Substitutions in a minibinder against a dinitrogenase cofactor biosynthesis protein

The target is a dinitrogenase iron-molybdenum cofactor biosynthesis domain-containing protein from Syntrophomonadaceae.

Target sequence: MSKKIAVCSADSTPSSPVEGRFGRCKCFMLWDPETKQYEPLANTGPEAEHGAGTGAVQALIRNNVGMVISQRVGPKAYAALEVAGIKVFAGAGGKTVEEARQSYEAGELHELLTPNA

Starting minibinder sequence: DALVDRLLGLGDYYDLFLFTIDDRTYIFLLEAENEEEQREIVRIVKDIVRRMAEEDPDFELLSERETDEDGIHLITYTYRLGGEVYILYVIVFR

Backbone model:
Amino acid sequence: MSKKIAVCSADSTPSSPVEGRFGRCKCFMLWDPETKQYEPLANTGPEAEHGAGTGAVQALIRNNVGMVISQRVGPKAYAALEVAGIKVFAGAGGKTVEEARQSYEAGELHELLTPNA
Amino acid sequence: DALVDRLLGLGDYYDLFLFTIDDRTYIFLLEAENEEEQREIVRIVKDIVRRMAEEDPDFELLSERETDEDGIHLITYTYRLGGEVYILYVIVFR
């Protein structure tokens, strides 16, 4: 089963800007490599407690996500993502969701191997 | 899962999150205020697992591995419960 690509997004379209902080991401744009379609996944977990994004990690796990495109990930979220086998890629600052996904597929993003927030 | 249920009781005392990767793999995330509390939480988790092994004839601990780096203490348990094998990750931050 092919895993989905999640892009942290400011809005709910493929033309939306990438959201730089994993914990502040209002929406994940999920790219399904089998259907070649995006589906928005609202980040409904309460951000207010810590802004760490741990509730977002559960949503990604439930949606069969294999990797996330974001710029900065805190240590709590990163630890959960790592254990869940969800890789994190950065380097898409200033891009739209579509451009970030294309950059990932072109091998232009870099994998975060440690938390950086 | 009887072990998961016991560990969820720590939520009465600590900030705790549970993630389920699949039917047999769990992630517990617990927050400590400092290194001393982190060590206490780790000790308590280990005591719960040990008591589970002593009290539940259907429970068998298969392996326990630990790392402690950069304020993150990770314990990885593999256990058998009722004939099925489970993996439990316990992550304690400070």

All structures and outcomes here are computed predictions, and none has been measured in an experiment.

The D15L variant is predicted to bind worse than the starting design, our initial baseline. It replaces a charged aspartate in a binder loop with a hydrophobic leucine. Neither design can be placed reliably on the target, so contacts cannot explain the decline.

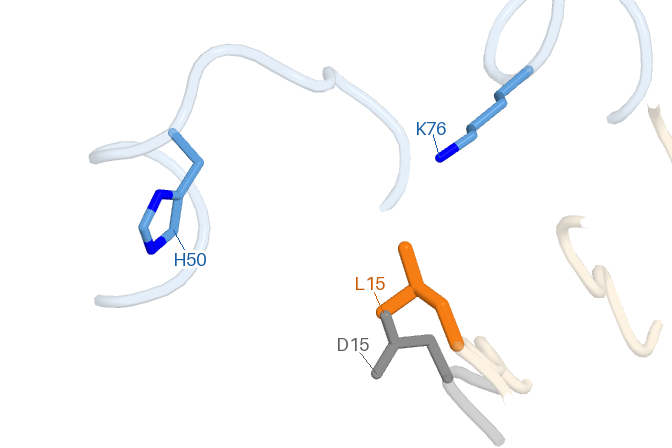
D15L near target His50 and Lys76, with the old side chain in gray, the new one in orange and target residues in blue. These views use one predicted model apiece and draw its polar contacts as dashes; the text goes by what most predictions agree on, which may be fewer bonds.

Carrying F17Y+L29V+F93Y, the modelled complex appears less stable than the baseline. Two phenylalanines on binder strands 1 and 5 gain hydroxyl groups, while a leucine on strand 2 shrinks. The binder's placement stays uncertain, and no single substitution can be blamed.

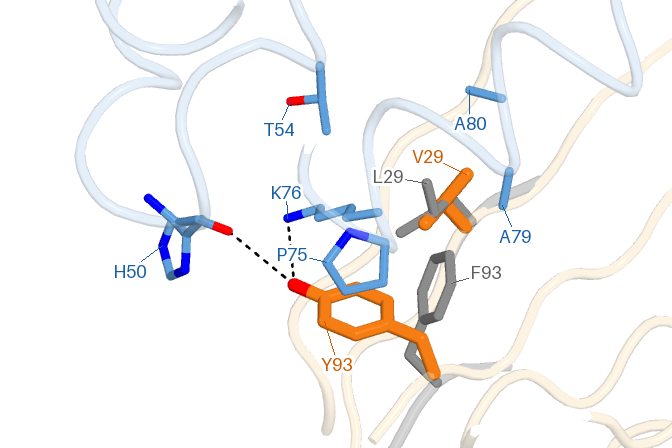
F93Y and L29V with target Thr54, Pro75, Lys76 and Ala79.

In a word, the prediction for F19V+I21Y+Y89W is worse. Binder strand 1 loses a ring at position 19 and gains one at 21, and the ring at 89 on strand 5 grows. There are no dependable contacts to separate these effects.

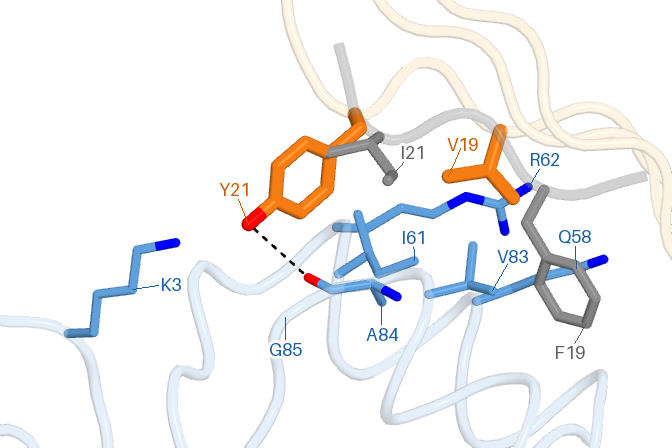
F19V and I21Y with target Gln58, Ile61, Val83 and Ala84.

For predicted binding, D15Y is harmful, and the docking remains unresolved. Both leucine and tyrosine fare worse than binder Asp15, which suggests that this loop prefers a small or charged side chain.

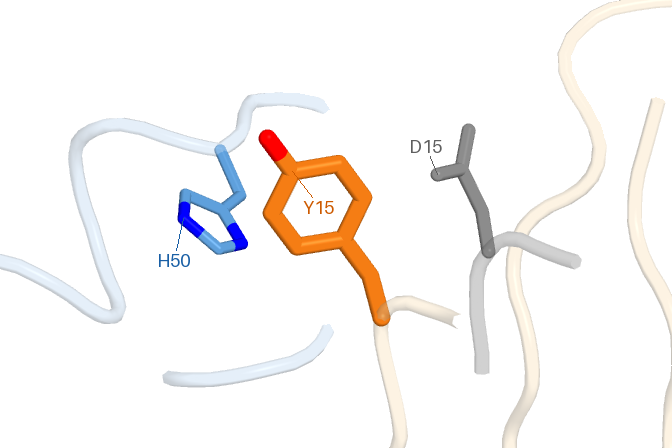
D15Y with target His50.

F93H is neutral for predicted binding. Histidine keeps a flat ring on binder strand 5 but makes it smaller and more polar, and no clear binding arrangement emerges. A tie leaves the baseline unchanged.

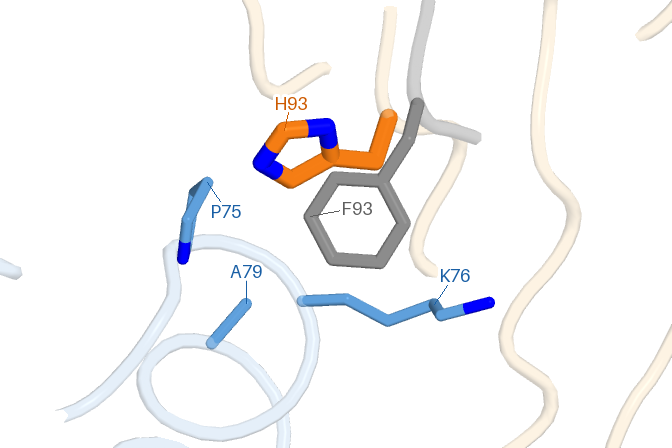
F93H with target Pro75, Lys76 and Ala79.

F17R seems to leave computed affinity intact. Trading an aromatic ring for a long, positive side chain is a big chemical change on binder strand 1, but neither model is certain enough to show why it matters so little.

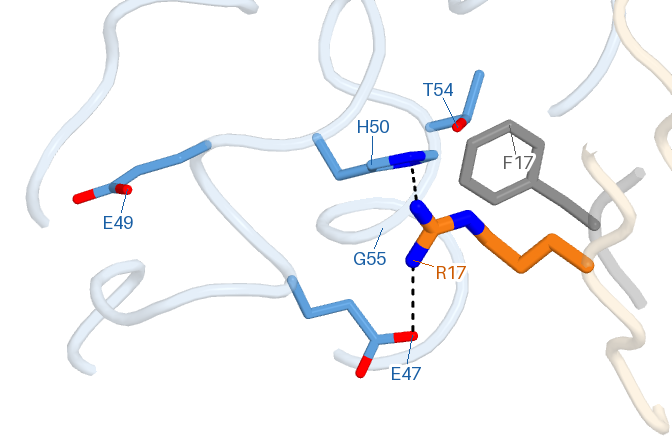
F17R with target Glu47, Glu49, His50 and Thr54.

The E31D variant is expected to bind about as well as the baseline. Unlike the baseline, it settles into a definite position, with binder Asp31 on strand 2 resting against target Lys76 and forming a salt bridge to it. That pairing of opposite charges brings no overall gain, so the binder keeps Glu31.

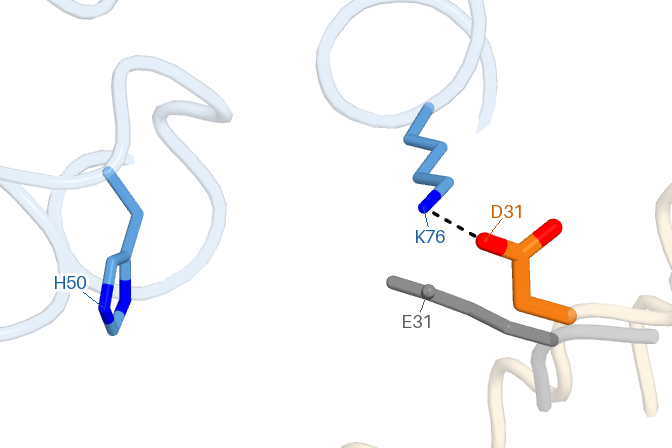
E31D with target His50 and Lys76.

With I27M+L29Y+F93W, the predicted complex looks less stable than the baseline. Binder strand 2 receives a longer, flexible methionine and a bulky tyrosine, and strand 5 a larger ring. Crowding is a possible cause, but there is no trustworthy placement to check it against.

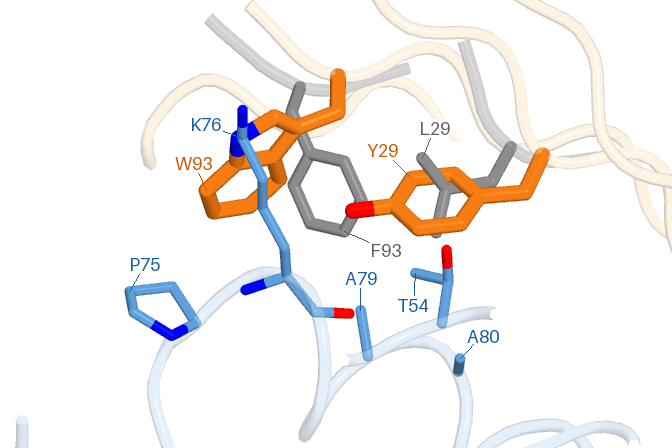
F93W and L29Y with target Thr54, Pro75, Lys76 and Ala80.

The computed verdict on F17M is neutral. Methionine keeps binder position 17 hydrophobic while removing the ring, and the docking is still ambiguous. Together with the arginine result, this suggests that the ring contributes little to this baseline.

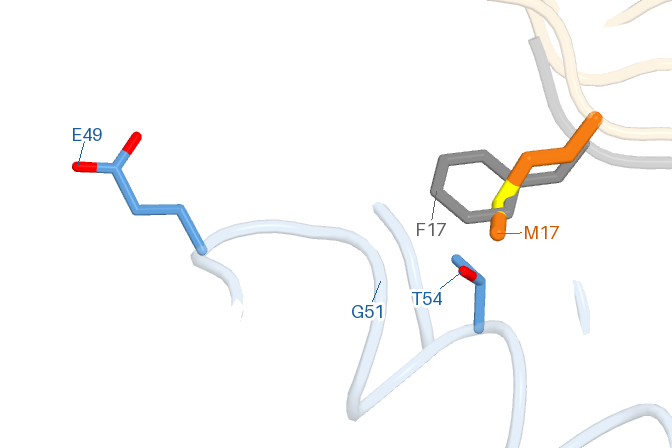
F17M with target Glu49, Gly51 and Thr54.

For modelled binding, I91L is inconsequential. The substitution moves a side-chain branch on binder strand 5 while preserving size and hydrophobicity. Contacts cannot be assigned for either residue.

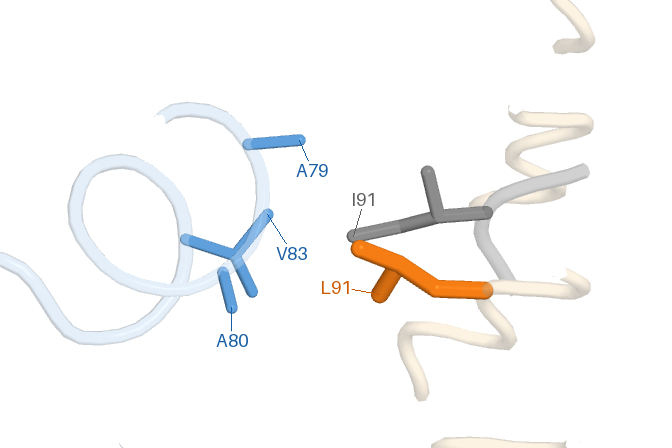
I91L with target Ala79, Ala80 and Val83.

Y89Q is predicted to be unfavorable for binding. A flexible amide replaces an aromatic ring on binder strand 5, with the interface still undefined. The loss of a broad packing surface may be the cost, either within the binder or against the target.

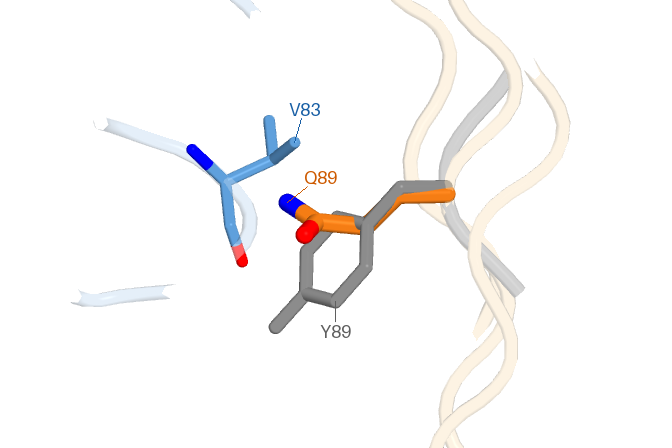
Y89Q with target Val83.

I27A seems to enhance predicted affinity, and it becomes the baseline. The binder now takes up a well-defined position, in which Ala27 on its second strand only grazes target Val83. Since alanine adds so little contact, the likely benefit is room: isoleucine may have kept the binder's sheet from lying against the target helix.

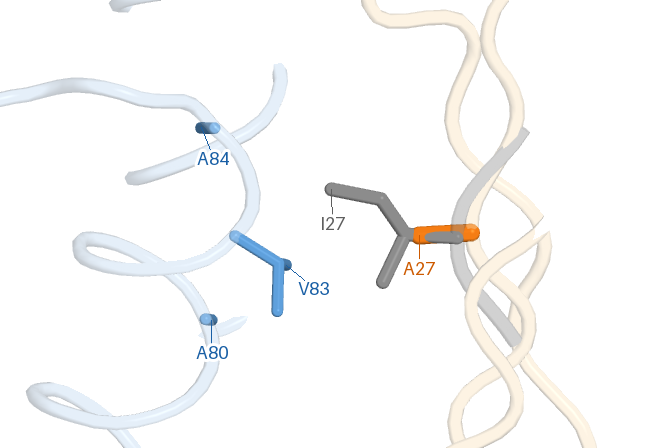
I27A with target Ala80, Val83 and Ala84.

The F17D variant is predicted to bind about the same as this new baseline and is not kept. Binder Phe17 only brushes target Thr54, Gly55 and Gln58, whereas aspartate sits against Thr54 and hydrogen bonds to it. Elsewhere, binder Leu29 gains contact with target Lys76, but binder Glu31 loses its salt bridge to that lysine. The gains and the loss may cancel.

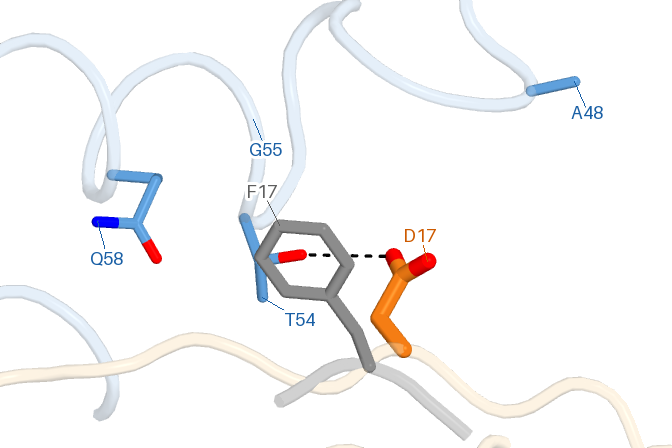
F17D with target Thr54, Gly55 and Gln58.

Carrying A27H, the modelled complex appears far less stable than the baseline. The light touch of binder Ala27 on target Val83 gives way to a binder that no longer docks reliably. Alanine outperforms both isoleucine and histidine, and methionine appeared in a losing combination, so space at this position is probably tight. Alanine stays.

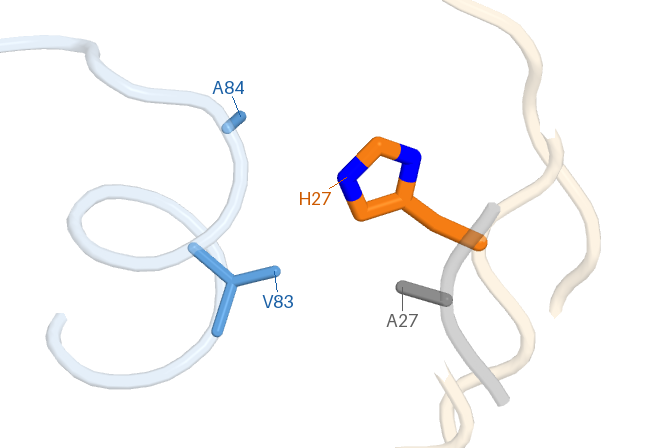
A27H with target Val83 and Ala84.

In short, the prediction for F19L is far better, and it joins I27A in the baseline. On binder strand 1, Phe19 lies against target Val57, Gln58, Ile61 and Ala80, and leucine keeps all of these except Ile61. The contacts alone do not explain so large a gain. Plausibly, a smaller aliphatic side chain fits this mostly hydrophobic patch between the target helices more comfortably than a rigid ring. The still smaller valine appeared only in a losing combination, so further shrinking cannot be assumed to help.

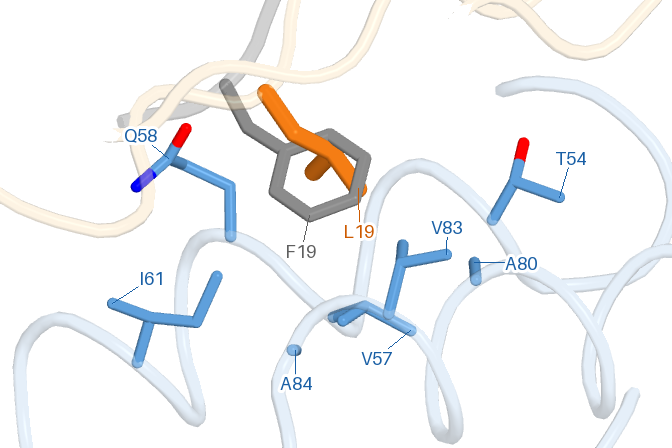
F19L with target Val57, Gln58, Ile61 and Ala80.

For predicted binding, L74R makes little difference, and the baseline stands. Binder Leu74 on strand 4 has no consistent contact with the target, while the longer arginine just reaches target Ala79 and Glu82. Meanwhile, binder Ile72 loses its packing against target Pro75, as does binder Ile91 against target Ala79, which may offset any benefit.

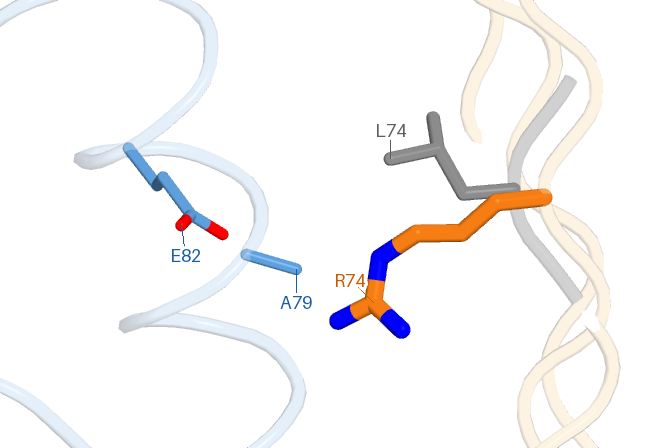
L74R with target Ala79 and Glu82.

F17D+L74R+I91F is favorable for predicted binding and becomes the baseline. Where binder Phe17 lay against target His50 and Gly55, Asp17 contacts target Thr54, hydrogen bonds to it and forms a salt bridge with target Lys76. Binder Arg74 makes a salt bridge with target Glu82, where leucine had no lasting partner. Binder Phe91 covers target Ala79 and Val83, as isoleucine did. Nearby, binder Leu19 adds contacts with target Thr54 and Ile61, binder Leu29 shifts from target Thr54 to Lys76, and binder Ile72 leaves target Pro75.

L74R alone is neutral, as is F17D on an earlier baseline, and I91F is never tested alone, so the credit belongs to the combination. One possibility is that the larger ring adjusts how the sheet sits, letting both charged side chains reach their partners.

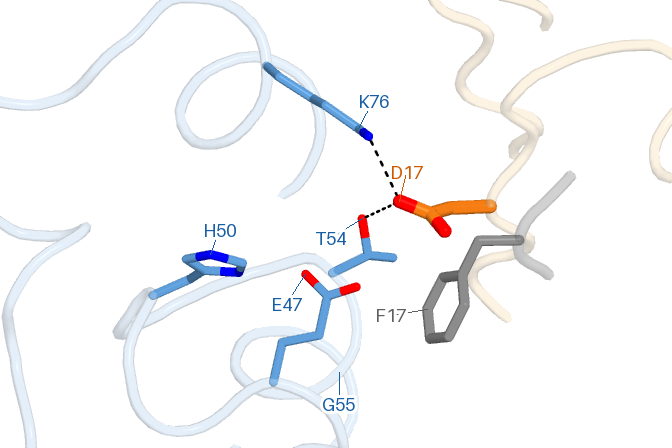
F17D with target His50, Thr54, Gly55 and Lys76.

The best design overall carries F17D+F19L+I27A+L74R+I91F. It is predicted to bind far better than the start, with a confidently modelled interface.

Final sequence: DALVDRLLGLGDYYDLDLLTIDDRTYAFLLEAENEEEQREIVRIVKDIVRRMAEEDPDFELLSERETDEDGIHRITYTYRLGGEVYILYVFVFR

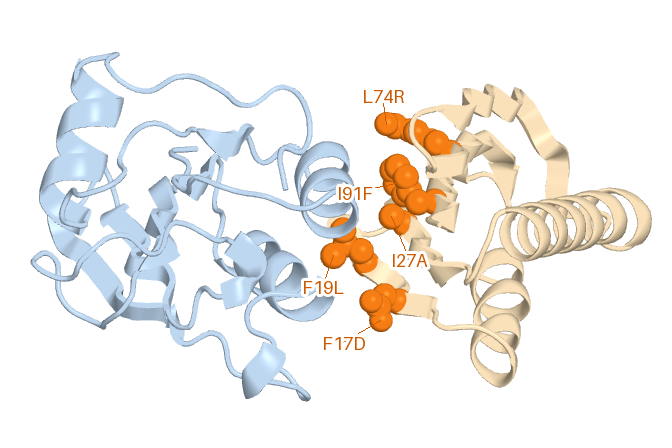
The whole final complex, with the target in pale blue, the binder in pale orange and the side chains that differ from the start as orange spheres.

The predictions favor a binder that lays a closely fitted hydrophobic sheet across the target's helices. The clearest preferences are for a small alanine at binder position 27 and for leucine at 19, which meets target Thr54, Val57, Gln58, Ile61 and Ala80. Beside it, the backbone of binder Thr20 hydrogen bonds to target Gln58, and binder Ile21 rests on target Val83 and Ala84. Aromatic residues on binder strand 5 extend this surface: Tyr89 meets target Val83, Phe91 meets target Ala79 and Val83, and Phe93 meets target Pro75, Lys76 and Ala79.

Around that core, the favored design matches the target's charges. Binder Asp17 and Glu31 pair with target Lys76, which binder Leu29 also touches, and binder Arg74 pairs with target Glu82. The new charges at 17 and 74 show a gain only when combined with each other and Phe91. The predictions argue against bulk at binder position 27, phenylalanine at 19, glutamine at 89 and large hydrophobic replacements for binder Asp15.